The target is a biotin/lipoyl-containing protein from Pseudonocardia.

Here is its sequence: MAELVVPRLGVSVTTVTIVEWLAEDGASVLAGDPVLTVATDKTEVEIEAVADGVLRHGAEPESDHPVGAVIGAID

And here is our starting nanobody, numbered straight along the chain: QVQLVESGGGSVQAGGSLRLSCAASGYISSTYILGWFRQAPGKEREGVAALVEALGVKYYADSVKGRFTVSLDNAKNTVYLQMNSLKPEDTALYYCAAGPYTSDDFDKPENYDYWGQGTQVTVSA

Predicted structure:
């Protein structure tokens, strides 16, 4: 299992908002597949799967999370 | 020291596809931002897409989301921009760029230290 965490997007970004999941909960994904879009106050960022496996959603769209928060997993 | 060389530009009709390549000579850290910019005549240079390999993140301008995909082939030290569903407004000189990643300002040219010479993309109606 690999955790999906909010990445460190630079010194000025402390939180992100979940915009949408790009792959369904329970979907099989490969490392490098786009899985999630989050927003900073400046732009949207596409987050990729860090490993092959089964994607688990851990955050709802429109919710806010700090850098380093666990927002999903890949089993 | 890094040199960036773009290729793959050309002319295509609207709705078509092109893939741009950016071959890098020299070492580029996986923590760098690798980006694509474009500049149409009479307009300012704008950020198109970028990635940071170490973070597993990609950025896209709103105007290209869903149509363009940026990717990296580490074995070939090459960054790609796959451009699908091309529109006449995508006509521009496209530049590859690389720099240290310090913020989510992927579309600010001042954050990039290395630039290619550009490759022309022309999309006819």
């Amino acid at each position: 299992m690999a955790e999906l965490v909010v990445p460190r997007l630079g010194v000025s970004v402390t939180t992100v908002t979940i915009v949408e999941w790009l792959a369904e909960d329970g979907a099989s994904v490969l490392a490098g597949d786009p899985v999630l879009t989050v927003a900073t106050d400046k732009t949207e960022v596409e987050i990729e799967a860090v490993a092959d496996g089964v994607l688990r959603h851990g955050a709802e769209p429109e919710s806010d999370h700090p850098v380093g928060a666990v927002i999903g997993a890949i089993d | 020291q890094v040199q960036l060389v773009e290729s793959g530009g050309g002319s295509v009709q609207a709705g078509g596809s092109l893939r741009l390549s950016c071959a890098a000579s020299g070492y580029i850290s996986s923590t760098y931002i690798l980006g694509w910019f474009r500049q149409a005549p009479g307009k300012e240079r704008e950020g198109v897409a970028a990635l940071v390999e170490a973070l597993g993140v990609k950025y896209y301008a709103d105007s290209v989301k869903g149509r363009f995909t940026v990717s990296l082939d580490n074995a070939k030290n090459t960054v790609y921009l796959q451009m699908n569903s091309l529109k006449p407004e995508d006509t521009a000189l496209y530049y590859c760029a690389a720099g240290p990643y310090t913020s989510d300002d992927f579309d600010k040219p001042e954050n990039y230290d290395y630039w290619g010479q550009g490759t022309q993309v022309t999309v006819s109606a």

All the complexes we discuss are computer models, and the binding outcomes drawn from them are predictions, not measurements.

We begin in the binder's CDR2 loop, with lysine 58 to phenylalanine. The lysine makes a backbone hydrogen bond with the target's Glu46 and lies against its Glu48, forming a salt bridge. The result is likely a far poorer binder than the parent sequence, meaning our best design so far. The model cannot place this variant reliably, presumably because a neutral ring has no charge to offer Glu48.

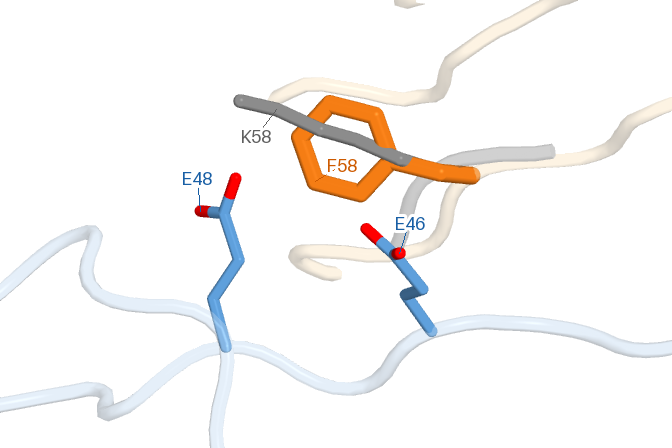
Lysine 58 to phenylalanine beside Glu46 and Glu48, with the old side chain gray, the new one orange and target residues blue. These views use one predicted model apiece and draw its polar contacts as dashes; only those that persist from model to model count as bonds in the text.

Now take two replacements together, glycine 56 to glutamate in CDR2 and serine 103 to glycine in CDR3. Gly56 hydrogen-bonds to the target's Glu48, backbone to backbone, while Ser103 only grazes its Leu9 and Gly10. With both made, binding is likely to be much poorer. No dependable complex emerges. The new acid may repel Glu48, or the glycine may loosen CDR3; we cannot separate the two.

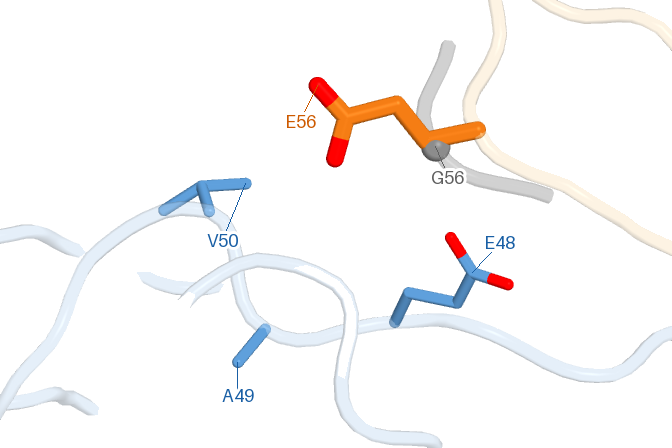
Glycine 56 to glutamate, with the target's Glu48, Ala49 and Val50.

Next is tyrosine 59 to isoleucine, in CDR2, where the ring rests on the target's Thr43 and Val45. This seems to diminish affinity sharply in the prediction. The binder finds no convincing position, perhaps because a short, branched side chain cannot fill the space of a flat ring.

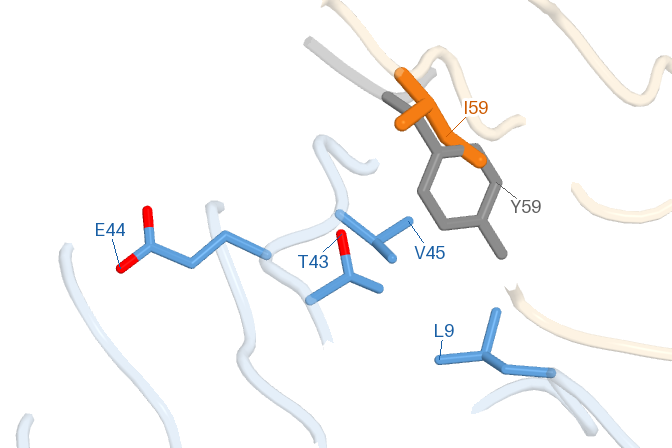
Tyrosine 59 to isoleucine, near the target's Leu9, Thr43, Glu44 and Val45.

Over in CDR3, we try tyrosine 101 to phenylalanine. The tyrosine leans on the target's Leu9 and hydrogen-bonds to its backbone. The replacement likely favors complex formation, and it enters the parent sequence. The hydrogen bond goes but the ring stays against Leu9, suggesting that nonpolar contact is what counts here.

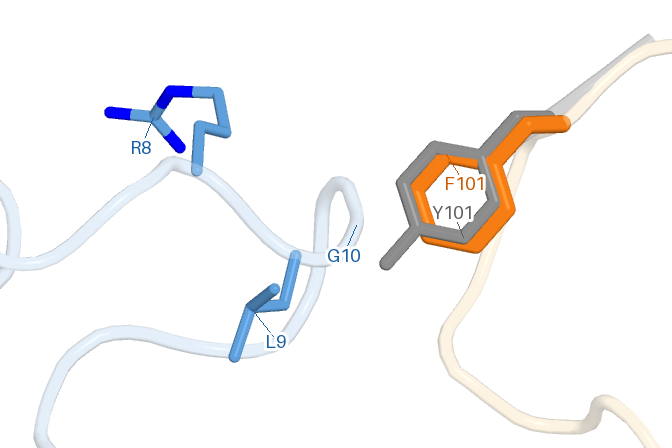
Tyrosine 101 to phenylalanine, beside the target's Arg8, Leu9 and Gly10.

The next variant pairs lysine 58 to glutamine with aspartate 104 to glutamine. Lys58 has its contacts with Glu46 and Glu48. Asp104, in CDR3, hydrogen-bonds to the target's Leu9 backbone and to Thr40, and nestles against Thr40, Lys42 and Thr43, near the like-charged Asp41. Carrying both, the binder is predicted to be far weaker than the parent sequence. Its placement becomes uncertain. Two charges that complement the target are gone, and either loss could be responsible.

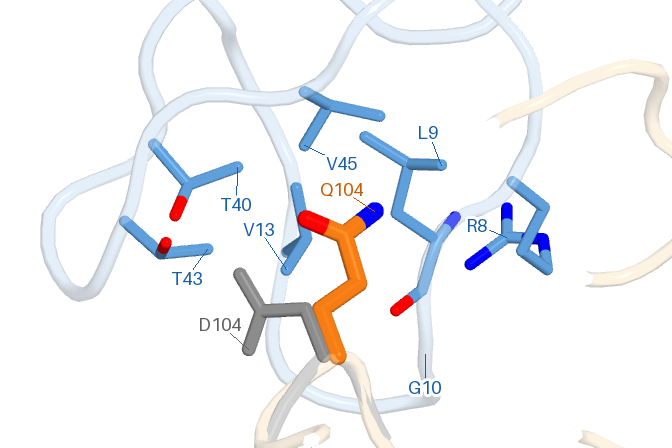
Aspartate 104 to glutamine, with the variant laid onto the earlier design's pose, near the target's Leu9, Val13, Thr40 and Thr43.

Consider leucine 55 to glutamate, in CDR2, together with aspartate 105 to leucine, in CDR3. Leu55 just brushes the target's Arg8, and Asp105 forms a salt bridge with its Lys42. This variant is likely a poorer binder than the parent sequence. Glu55 meets Arg8 and hydrogen-bonds to its backbone, and the binder's Val57 and Asp104 reach Pro7 and Val13, respectively. But Leu105 touches Lys42 without a salt bridge, and Asp104 loses its backbone bond to Leu9. Those losses may outweigh the gains, though neither replacement is tested alone.

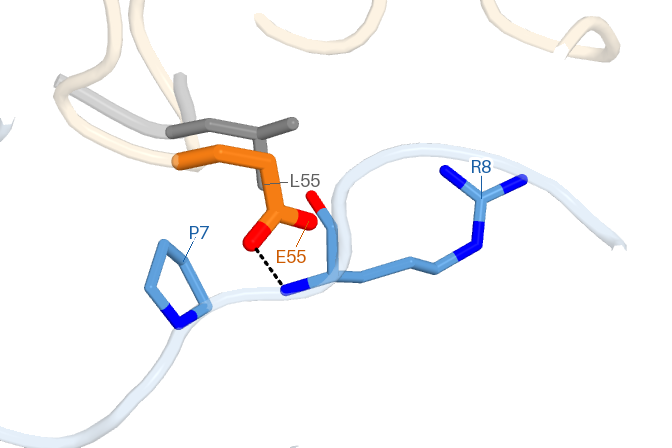
Leucine 55 to glutamate, next to the target's Pro7 and Arg8.

We return to the backbone bond with the target's Glu48, this time with glycine 56 to serine. If this replacement is made, binding is likely to be better, so we carry it forward. The same bond remains and nothing new appears. Serine is less flexible than glycine, so it may steady the loop.

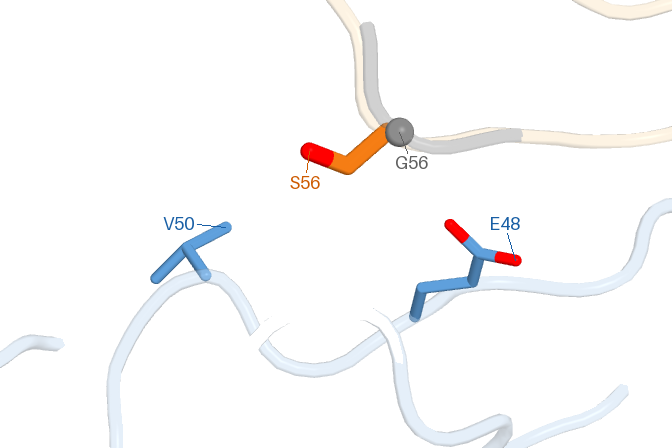
Glycine 56 to serine, with the target's Glu48 and Val50.

One position along comes valine 57 to tyrosine. The valine sits against the target's Leu9 and Val45. In the model, the replacement seems to cut affinity severely. There is no trustworthy arrangement to inspect, but a large ring with a polar tip plausibly overfills this nonpolar spot.

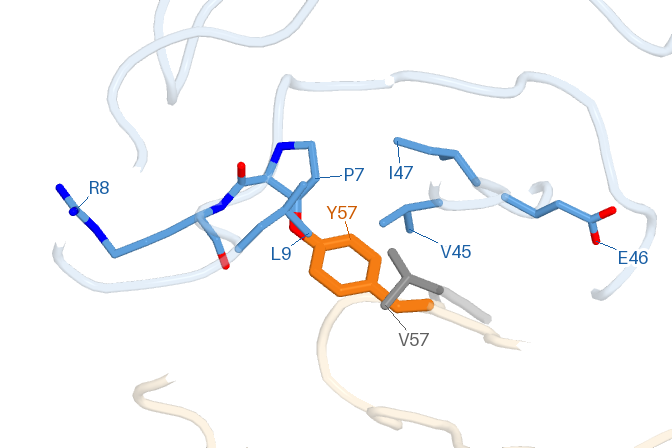
Valine 57 to tyrosine, among the target's Pro7, Leu9, Val45 and Ile47.

What about aspartate 104 to glutamate? The aspartate now has a salt bridge with the target's Lys42, alongside its hydrogen bonds to Leu9 and Thr40. The replacement likely disfavors complex formation. Glutamate keeps the Thr40 bond but loses the Leu9 bond and the salt bridge, and the binder's Asp105 stops resting on Lys42. The charge is unchanged, so the extra length probably spoils the fit.

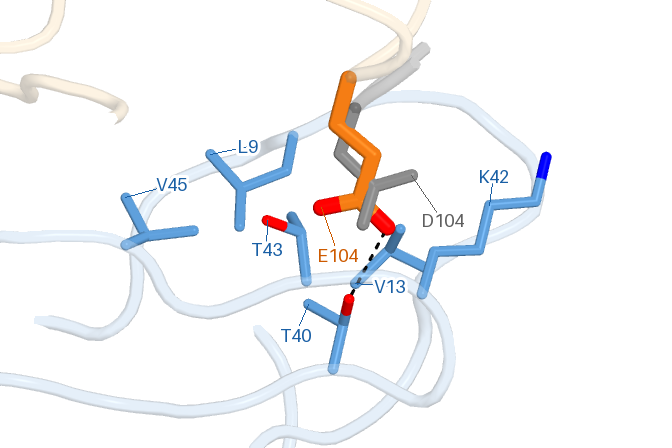
Aspartate 104 to glutamate, near the target's Leu9, Thr40, Lys42 and Thr43.

Now we try alanine 54 to serine, at a CDR2 position with no lasting contact with the target. Carrying it, the binder is probably stronger than the parent sequence, and we keep it. Serine makes no lasting contact either, so the contacts leave this gain unexplained.

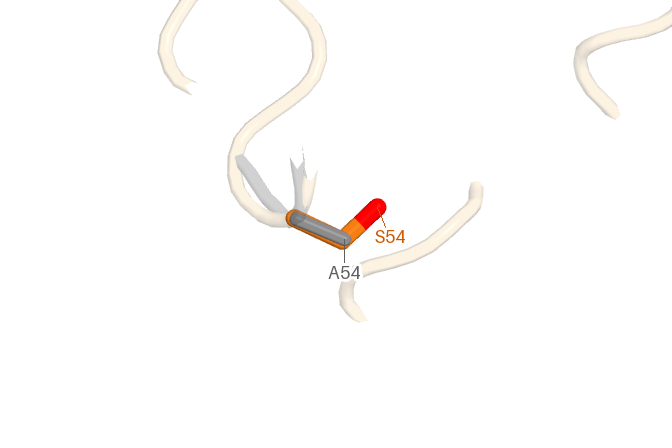
Alanine 54 to serine, with no target residue close enough to be drawn.

Glycine 99 to alanine, in CDR3, also concerns a residue that stands clear of the target. Here we likely have a better binder, and it becomes the parent sequence. Ala99 makes no steady contact itself, but the interface shifts. The binder's Leu55 meets Pro7, its framework Tyr60 meets Glu46, and its Thr102 regains a backbone bond to Val11 seen in the starting design. Meanwhile, Tyr59 eases away from Thr43 and Val45. The added methyl group may act indirectly, by restricting the shape of CDR3.

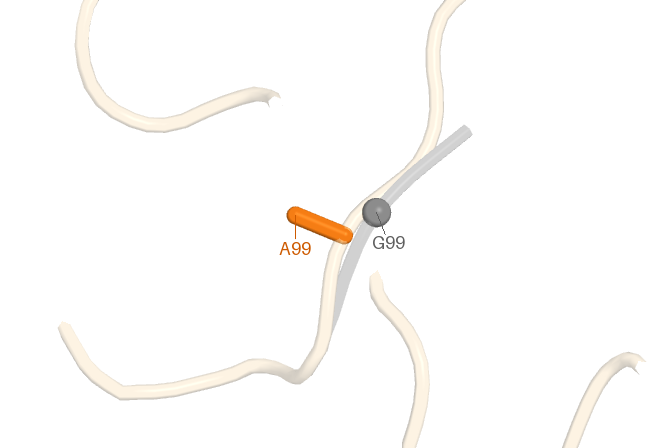
Glycine 99 to alanine, with no target residue near enough to show.

Next we make lysine 58 to leucine, at the residue that pairs with the target's Glu46 and Glu48. With this replacement, binding is likely to be far poorer. The model settles on no reliable complex. Leucine, like phenylalanine and glutamine, is uncharged, which points to the salt bridge with Glu48 as the missing ingredient.

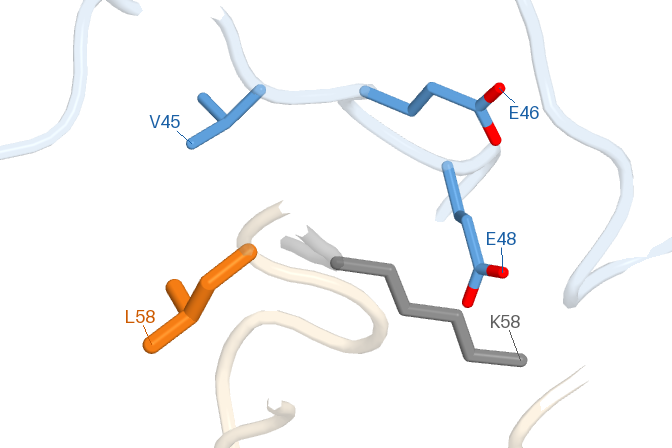
Lysine 58 to leucine, with the variant laid onto the earlier design's pose, beside the target's Val45, Glu46 and Glu48.

Then comes serine 56 to arginine, where the serine's backbone bonds to the target's Glu48. This seems to leave predicted affinity intact, and the parent sequence keeps serine. Arginine preserves the backbone bond but adds no salt bridge. Apparently there is room for a long side chain, with little reward for positive charge.

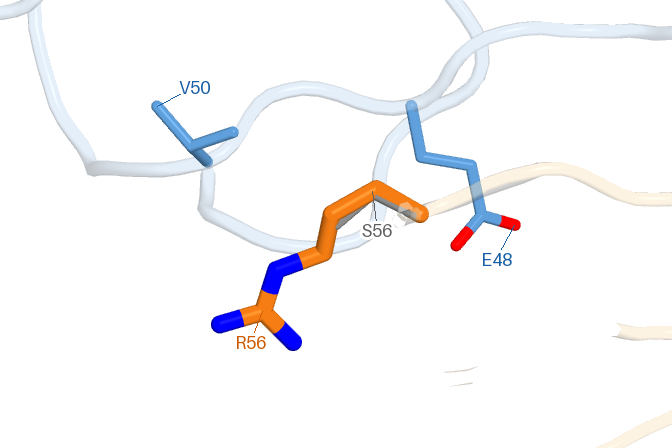
Serine 56 to arginine, near the target's Glu48 and Val50.

We turn to aspartate 104 to isoleucine. At this stage the aspartate touches the target's Leu9, Val13, Thr40 and Lys42, with its two hydrogen bonds and its salt bridge in place. The replacement likely disfavors complex formation, and heavily so. Isoleucine touches Leu9 and Thr43 but makes none of those polar links. Elsewhere, the binder's Leu55, Thr102 and Asp105 lose contacts with Pro7, Val11 and Lys42, respectively. This site appears to need a side chain that is both short and polar.

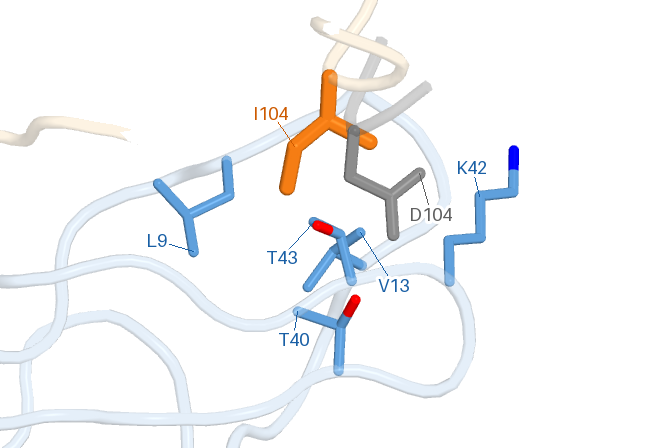
Aspartate 104 to isoleucine, among the target's Leu9, Val13, Thr40, Lys42 and Thr43.

Here are two CDR3 neighbors replaced at once, phenylalanine 101 to leucine and threonine 102 to alanine. Phe101 lies on the target's Leu9, and Thr102 makes the backbone bond to its Val11. Carrying this pair, the binder is probably stronger than the parent sequence, and both go forward. Each position keeps its contact, while the binder's Val57 gains Pro7 and its Phe106 gains Leu9. Asp104 gives up its Leu9 backbone bond, its salt bridge and its snug fit against Thr40, though it still hydrogen-bonds there. Better nonpolar packing may repay those losses, but we cannot credit either replacement alone.

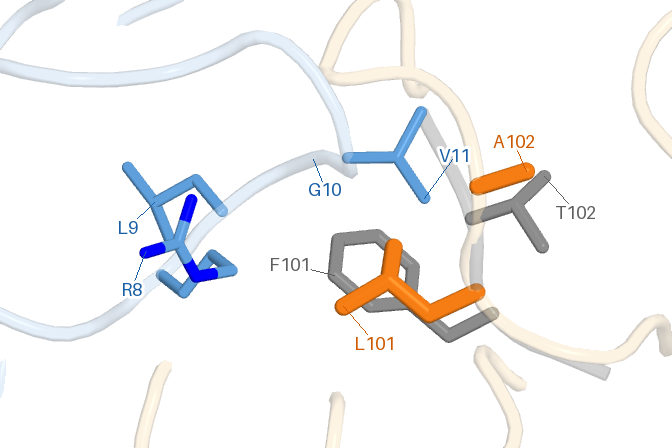
Phenylalanine 101 to leucine and threonine 102 to alanine, along the target's Arg8, Leu9, Gly10 and Val11.

Now take tyrosine 59 to phenylalanine. The tyrosine by this point only skims the target's Thr43, Glu44 and Val45. This variant is likely on par with the parent sequence, which stays as it is. Phenylalanine makes the same light contacts. Set beside the isoleucine result in an earlier parent, this suggests that the ring matters more than the hydroxyl.

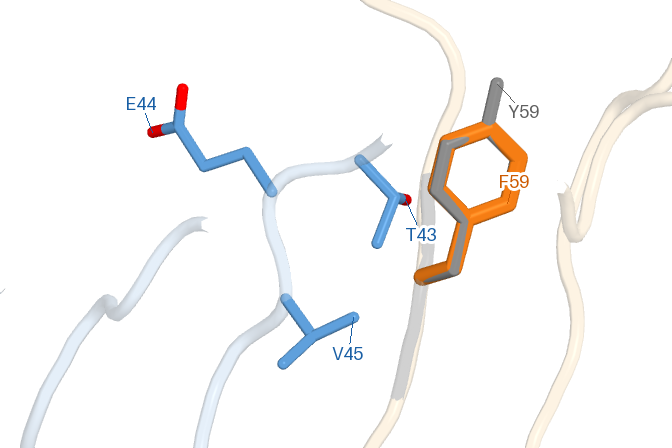
Tyrosine 59 to phenylalanine, beside the target's Thr43, Glu44 and Val45.

We move to leucine 55 to valine, where the leucine rests on the target's Pro7. If we make it, binding is likely to be much poorer. Valine still reaches Pro7, and the binder's Asp104 recovers its backbone bond to Leu9, but Phe106 loses touch with Leu9. The shorter side chain may unsettle the packing, although these modest shifts hardly explain so large a drop.

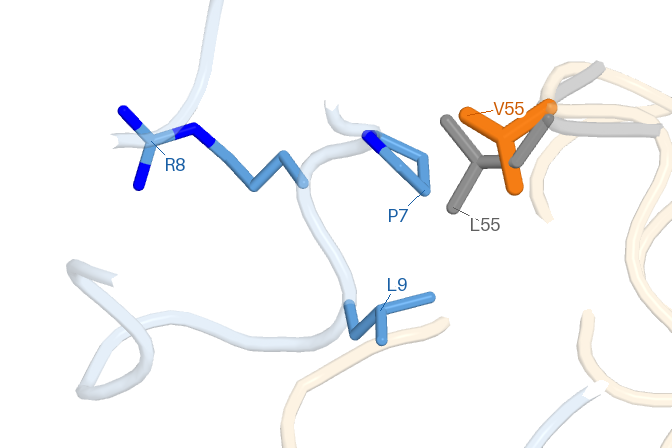
Leucine 55 to valine, near the target's Pro7, Arg8 and Leu9.

Back in CDR3, we try phenylalanine 106 to aspartate. The ring lies across the target's Leu9 and Val45. This seems to lower predicted affinity greatly. No credible complex forms in the model, probably because a small, charged group cannot cover two hydrophobic side chains.

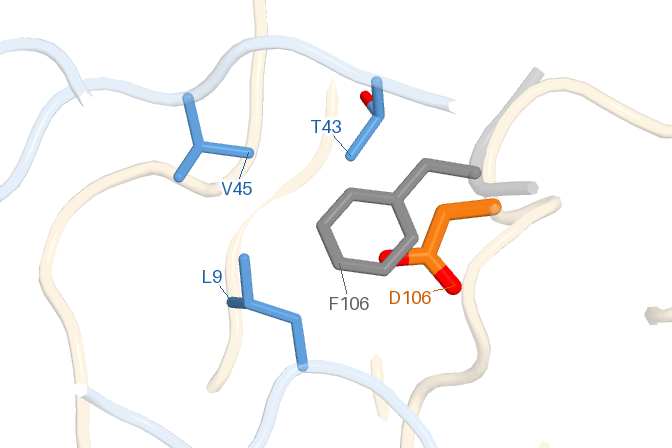
Phenylalanine 106 to aspartate, with the variant laid onto the earlier design's pose, near the target's Leu9, Thr43 and Val45.

Our best design therefore carries Ser54, Ser56, Ala99, Leu101 and Ala102. It is predicted to bind far better than the starting nanobody, and its interface is modeled with confidence.

Its sequence is: QVQLVESGGGSVQAGGSLRLSCAASGYISSTYILGWFRQAPGKEREGVAALVESLSVKYYADSVKGRFTVSLDNAKNTVYLQMNSLKPEDTALYYCAAAPLASDDFDKPENYDYWGQGTQVTVSA

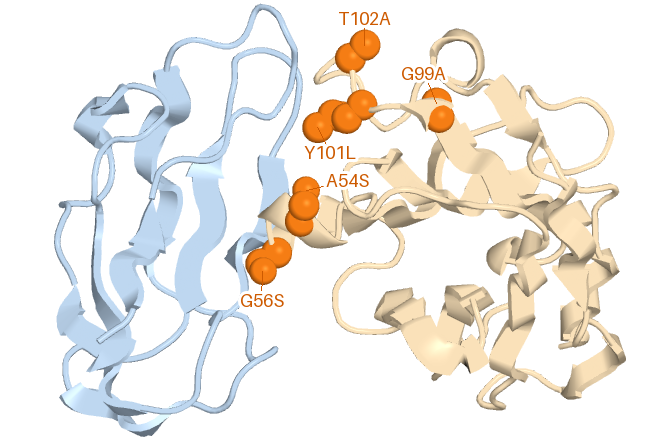
The whole final complex, with the target pale blue, the binder pale orange and side chains that differ from the start as orange spheres.

So what does this target want? Along its strand, the predictions favor backbone bonds from binder positions 56 and 58 to Glu48 and Glu46, with a lysine at 58 to pair with Glu48 and Tyr60 against Glu46. Over the nonpolar patch of Pro7, Leu9, Val45 and Ile47, they favor well-fitted hydrophobic side chains: leucine at 55, a compact valine at 57, leucine or phenylalanine at 101, and phenylalanine at 106.

At the target's loops, they favor a backbone bond from position 102 to Val11, a short aspartate at 104 bonding to Thr40 and, less certainly, another aspartate at 105 beside Lys42. They also prefer an aromatic ring at 59, and serine at 54 and 56 with alanine at 99, small residues that may help by shaping the binder's loops.

The predictions warn against removing the charge at 58, enlarging 57 to a ring, shortening 55, swapping the ring at 59 for a branched chain, making 104 longer or nonpolar, and putting an acid at 106.